Q: The target is a GrpB domain from Acidaminobacter, a predicted nucleotidyltransferase of the UPF0157 family: MNEMKKHRTIVVIPYNPEWPSQFEAEAAALRPFFGDNLIALHHIGSTSVPRLAAKPTLDLLGVVKSLALVTETRSNFEALEYKSRGAFGIEGREFFVKGSPNPTHHLHVFEEGSAEILRHLAFRDYLRAHSKAAQEYAALKTKLAALYKLDPLRYQEGKSDWIKRVERQALEWAAHGNYTSK

The starting design is a 68-residue minibinder: MPPSELTRRFQEFLPDRFPPLRPEIEAVDRQGLPGAANIEALPSDRLTDEDWDIIYDAIESLAPLSGF

Co-folded model of the target and the binder:
């Protein structure tokens, strides 16, 4: 019998207040691998929003001066157990995954000026500032996780319309100077 | 019913990532099976644990605002 599960299960848990400190520890470990190329490392994804239930996968967004330098040094991140995925469906990204069969960390790297940076940061900051939206999203994810525990594709599909609508709201909110980026 | 954009992007991703399995993947896709059924119909005895990690990582990566 195969002891390793071939299907990834969807697990959504209550917000863990240790997630910010776990991000900071991972960011500190990552910084030397970027050297002078690194502009910023941001905590993104649902674990970056206080009181938001989430899959326990930490998402880090790296902003760099040159993405080509990250591409050239992909294998160096293996020292921290990251597997390189390349662009992996998003042009202008270097994507890395740590942890198997369920990821513990995602590292998304974009060159400065990429629109993906604002997309992620505005969405994060919007949910941080709008607790009713964050609670609505937590309820949706909890429902979808119960319905699609063994069906990650359907889980992600179920979130898509909500995310697209709220992203528009977050970008408009950010454009009117309503958030403070860190 | 036509597939969602995420399902379509995922179905386009798989053949390019796993060229030796392209005929089998494309045959499943032409049957119009739901996304979960598409994954279940893959020849699992020909896929390694790393191949499955790649498949599941792709589902998350192709979703809007990956990580949320």
């Amino acid at each position: 019998m195969n002891e390793m599960k071939k299907h990834r299960t969807i697990v959504v848990i209550p917000y863990n207040p240790e997630w910010p400190s776990q991000f900071e520890a991972e960011a500190a470990a990552l910084r030397p691998f970027f050297g002078d190329n690194l502009i910023a490392l941001h905590h993104i994804g649902s674990t970056s929003v206080p009181r938001l239930a989430a899959k326990p996968t930490l998402d880090l967004l790296g902003v760099v001066k040159s993405l080509a330098l990250v591409t050239e040094t992909r294998s160096n991140f293996e020292a921290l157990e990251y597997k390189s995925r390349g662009a992996f469906g998003i042009e202008g990204r270097e994507f890395f995954v740590k942890g198997s069969p369920n990821p513990t960390h995602h590292l998304h790297v974009f060159e400065e000026g990429s629109a993906e940076i604002l997309r992620h940061l505005a969405f994060r900051d919007y949910l941080r500032a709008h607790s009713k939206a964050a609670q609505e999203y937590a309820a949706l994810k909890t429902k979808l996780a119960a319905l699609y525990k063994l069906d990650p594709l359907r889980y992600q599909e179920g979130k898509s319309d909500w995310i697209k609508r709220v992203e528009r709201q977050a970008l408009e909110w950010a454009a009117h100077g309503n958030y403070t980026s860190k | 019913m036509p597939p969602s954009e995420l399902t379509r992007r995922f179905q386009e991703f798989l053949p390019d990532r796993f060229p030796p399995l392209r005929p089998e993947i494309e045959a499943v896709d032409r049957q119009g099976l739901p996304g979960a059924a598409n994954i279940e119909a893959l020849p699992s005895d020909r896929l390694t644990d790393e191949d499955w990690d790649i498949i599941y990582d792709a589902i998350e990566s192709l979703a809007p605002l990956s990580g949320f």

What site does it occupy?

A: It lies across a surface mixing basic target residues, including Arg8, Lys55 and Arg85, with nonpolar ones such as Phe88, Phe123 and Leu153. Every structure and binding verdict here is predicted from a model of the interface, not measured.

Q: Binder Ala36, in helix 3, grazes target Asp151. Where does A36R land relative to its parent, the best design so far?

A: On par in predicted binding, so it is not kept. Arginine rests against target Leu150 and Asp151, apparently adding too little to matter.

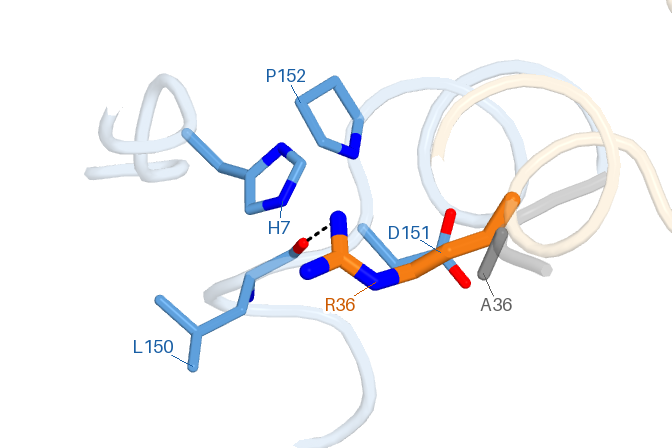
A36R near target Leu150 and Asp151, with the old side chain gray, the new one orange and target residues blue. These views use one predicted model apiece and draw its polar contacts as dashes; some don't hold up in repeat predictions, and the text doesn't count them.

Q: Binder Asp57, in helix 4, forms salt bridges with target Arg8 and Arg85 and touches Phe88 and Val97. Which direction does binding move with A36R+D57E?

A: Upward, by prediction, and this mutant becomes the parent. Glutamate gives up target Arg8, keeps the other partners and hydrogen-bonds to Ser100, while binder Arg36 adds a backbone hydrogen bond to target Asp151. Since A36R alone is neutral, glutamate's longer reach probably helps, possibly together with the arginine.

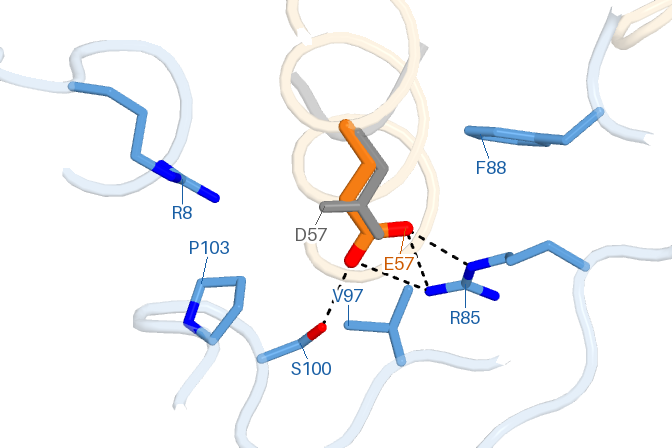
D57E among target Arg8, Arg85, Phe88, Val97 and Ser100.

Q: Binder Ile54 lies against target Arg85 and Phe88. What's the verdict on I54L?

A: Unfavorable: weaker predicted binding. Leucine keeps both partners, but binder Ser4 loses target Glu157. The different branching may subtly change how the binder sits.

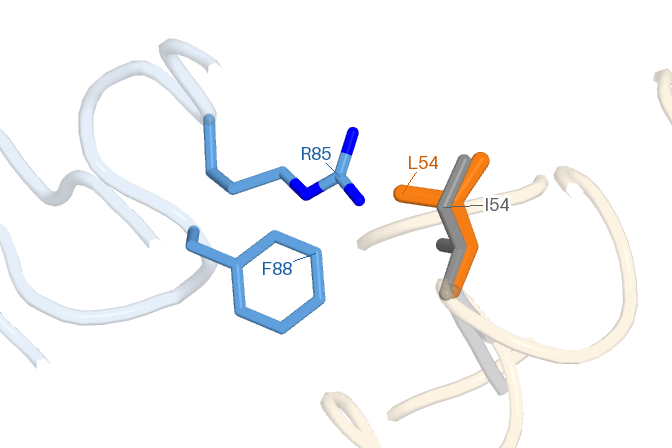
I54L beside target Arg85 and Phe88.

Q: Binder Glu60 forms a salt bridge with target Lys55, and binder Leu62 touches target Gly89. Is E60S+L62E predicted to strengthen or weaken binding?

A: To weaken it greatly. No reliable bound arrangement emerges, so the new contacts are unknown. Losing the salt bridge or charging a nonpolar contact could each be responsible.

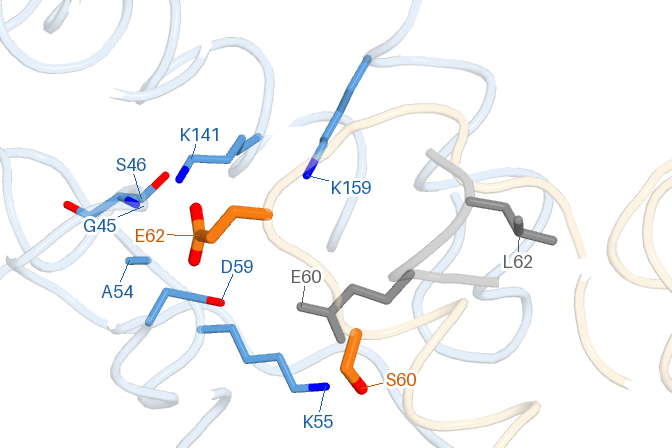
E60S+L62E laid onto the parent's pose, near target Lys55, Asp59 and Lys159.

Q: Binder Ile59 nestles against target Pro152, Leu153 and Gln156. What's the outcome of I59Y?

A: A large predicted reduction in binding. Tyrosine loses target Pro152 and the binder shifts, suggesting that the ring is too bulky here.

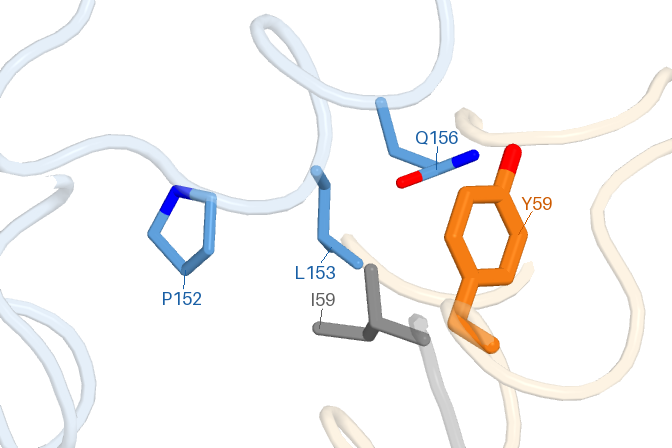
I59Y with target Pro152, Leu153 and Gln156.

Q: Binder Leu65, in the tail, contacts target Arg119, His120, Phe123, Ile163 and Glu167. How would you characterize L65W?

A: Unfavorable: modeled binding suffers. Tryptophan hydrogen-bonds to target Glu167 but loses His120 and Phe123. Leucine's fit seems worth more than the added bond.

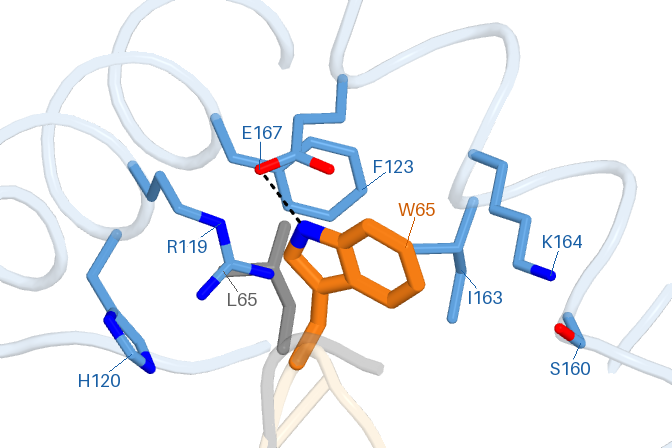
L65W among target Arg119, His120, Phe123, Ile163 and Glu167.

Q: Binder Asp53 pairs with target Arg8 and touches Ser100 and Pro101. Binder Tyr56 hydrogen-bonds to target Lys6's backbone and leans on Lys6, Arg8 and Pro152. Where does D53L+Y56Q land?

A: Below the parent in predicted binding. The binder shifts, with leucine meeting target Pro103 and glutamine only skimming target Arg8, Ile10 and Lys55. The missing charge, the missing ring or both may account for it.

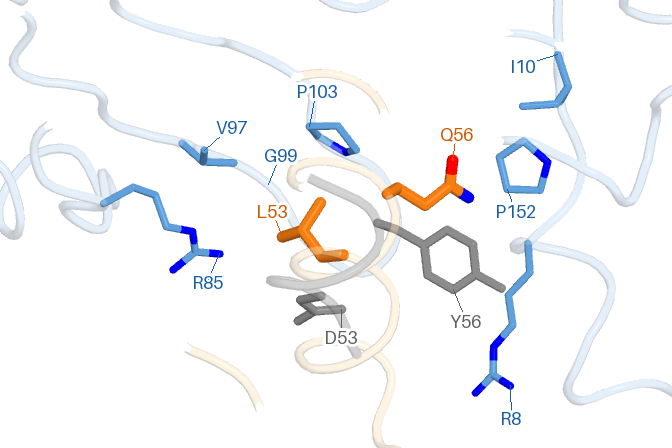
D53L+Y56Q near target Arg8, Ile10, Pro103 and Pro152.

Q: Binder Phe68 sits against target Gly45, Phe123, Arg124 and Leu127, its backbone hydrogen-bonding to Ser46, Tyr137 and Lys159. Which way does binding move with F68P?

A: Sharply downward, by prediction. Proline makes no lasting contact, and binder Gly67 loses its backbone bond to target Ser46. Lacking both the aromatic ring and a backbone NH, proline probably cannot anchor the tail.

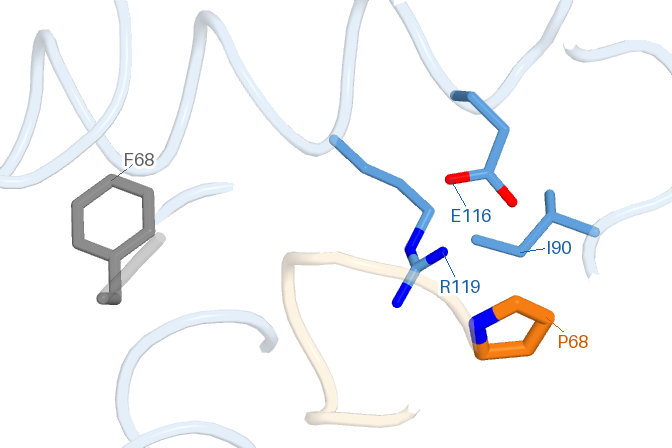
F68P with the parent laid onto the mutant's pose, near target Ile90, Glu116 and Arg119.

Q: Binder Glu57 engages target Arg85, Phe88, Val97 and Ser100, while binder Pro64 touches target Ser160 and Lys164. What's the verdict on E57D+P64G?

A: Unfavorable: weaker computed binding. Aspartate regains target Arg8 but loses Ser100, and glycine trades proline's packing for a backbone bond to target Arg119. Either a shorter acid or a floppier tail could explain the drop.

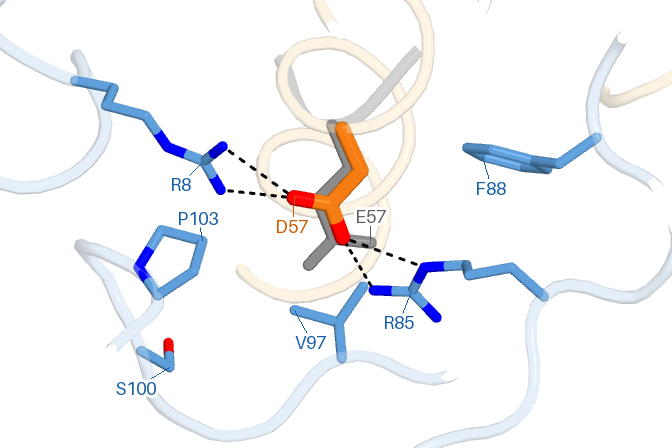
E57D among target Arg8, Arg85, Phe88, Val97 and Ser100.

Q: Binder Ala58 abuts target Phe88. Is A58R predicted to strengthen or weaken binding?

A: To weaken it greatly. Arginine hardly engages that ring, and binder Ser4 and Leu6 lose contacts. This spot probably needs a small side chain.

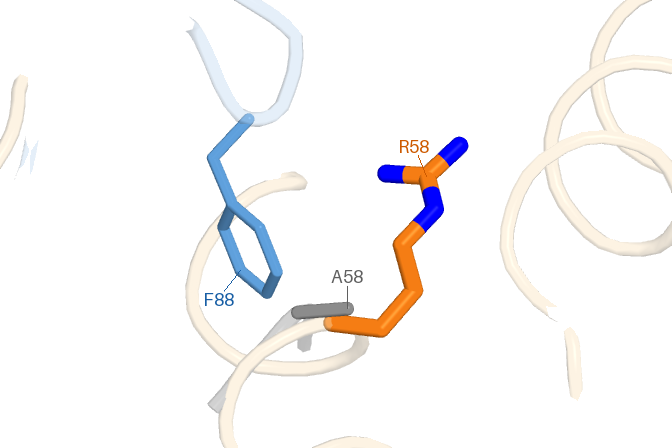
A58R beside target Phe88.

Q: Binder Ile39, in helix 3, just brushes target Lys6 and Leu153. What's the outcome of I39L?

A: A predicted improvement, so it joins A36R+D57E in the parent. Leucine settles on target Pro152, and binder Phe10 reaches target Leu153, though binder Ile59 loses target Gln156. Leucine's shape seems to suit this nonpolar patch better.

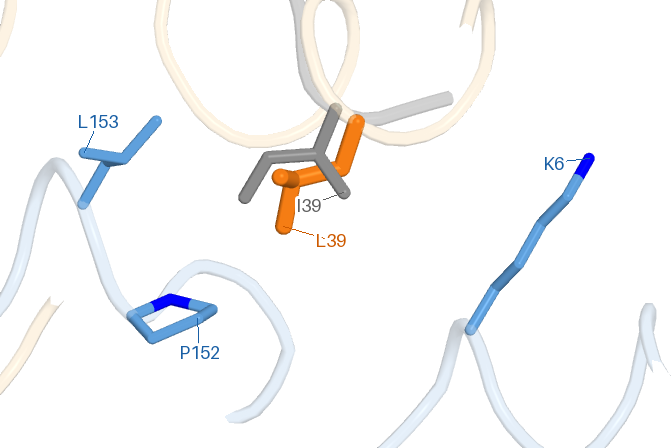
I39L with target Lys6, Pro152 and Leu153.

Q: Binder Asn38 has no consistent contact with the target. How would you characterize N38L?

A: Favorable: predicted binding improves, and the parent takes this mutation too. Leucine only grazes target Leu153, but binder Leu39 now lies against that residue. The benefit may be indirect, through more nonpolar surroundings for the patch.

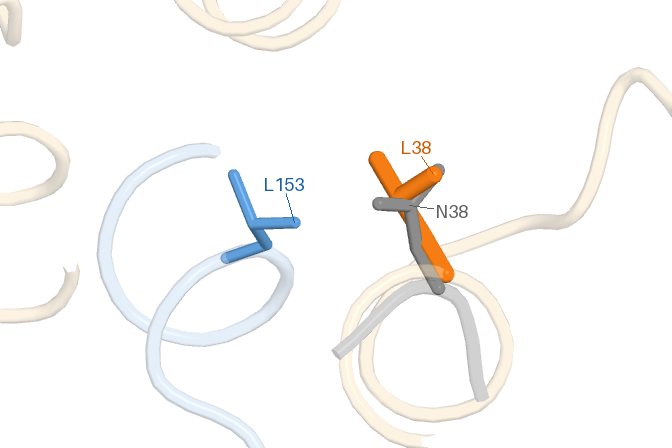
N38L near target Leu153.

Q: Binder Glu12, in helix 1, also lacks a regular target partner. Where does E12R land?

A: Level with the parent in the predictions, so it is left out. Arginine finds no stable partner either, which probably explains why reversing the charge matters little.

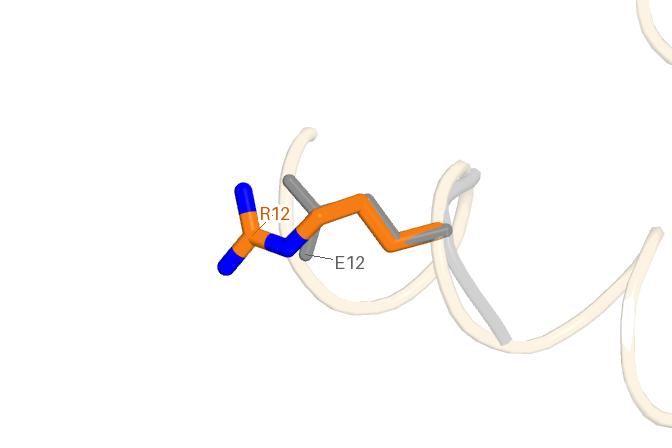
E12R, with no target residue close enough to draw.

Q: Binder Trp52 lies against target Lys6. Which direction does binding move with W52Q?

A: Steeply downward in the model. Glutamine makes only glancing contact with target Lys6 and Arg8, and binder Ser4 loses target Glu157. The broad ring may both cover the lysine's hydrocarbon stem and brace the binder.

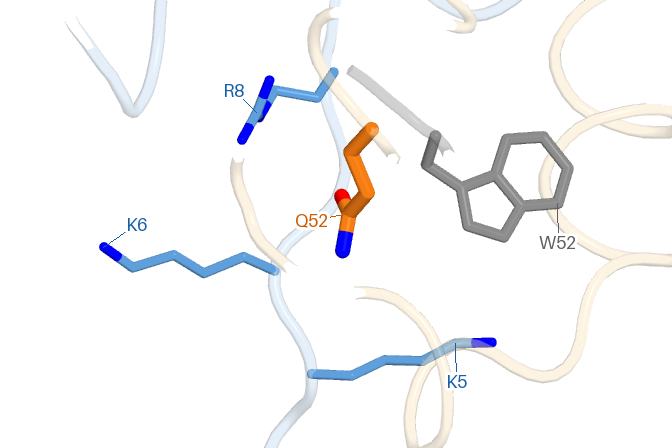
W52Q near target Lys5, Lys6 and Arg8.

Q: Binder Ser61 touches target Phe88 and hydrogen-bonds to Arg93, while binder Leu62 meets target Gly89. What's the verdict on S61Y+L62F?

A: Unfavorable: much weaker predicted binding. Tyrosine spreads over target Phe88, Gly89, Ile90 and Arg93 without the hydrogen bond, and phenylalanine holds no contact. Binder Arg9 also loses target Gly89. Crowding is plausible, though neither mutation can be singled out.

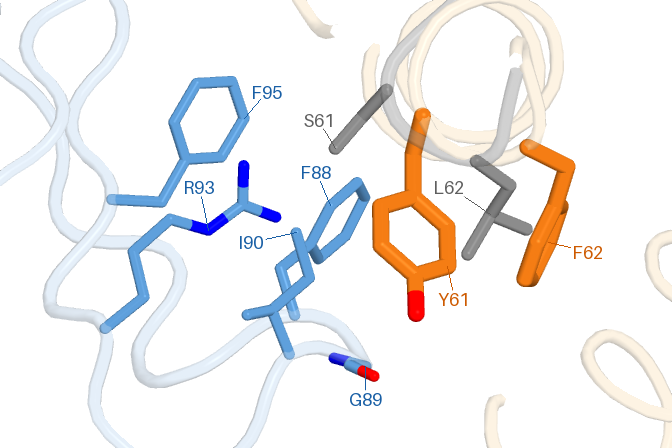
S61Y+L62F near target Phe88, Gly89, Ile90 and Arg93.

Q: Which design comes out best overall?

A: A36R+N38L+I39L+D57E, with a confidently modeled interface and far better predicted binding than the start: MPPSELTRRFQEFLPDRFPPLRPEIEAVDRQGLPGRALLEALPSDRLTDEDWDIIYEAIESLAPLSGF

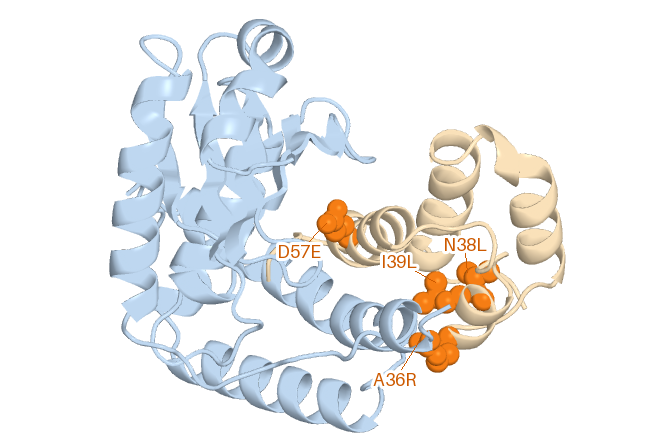
The final complex, with the target pale blue, the binder pale orange and the side chains of A36R+N38L+I39L+D57E as orange spheres.

Q: What does this target want from a binder?

A: The predictions favor acids at binder positions 53, 57 and 60, facing target Arg8, Arg85 and Lys55, with glutamate at 57, although that evidence comes from paired mutations. They favor leucines at binder positions 38 and 39 and isoleucine at 59 around target Pro152 and Leu153. Binder Trp52 suits target Lys6, binder Ile54 and Ala58 suit target Phe88, and binder Leu65 and Phe68 appear to anchor the tail around target Phe123.

They disfavor removing the aromatic rings at binder positions 52 and 68, or adding bulk at 58, 59, 65, or 61 and 62 together. Even similar side chains need judging by position: replacing isoleucine with leucine is predicted to help at 39 and hurt at 54.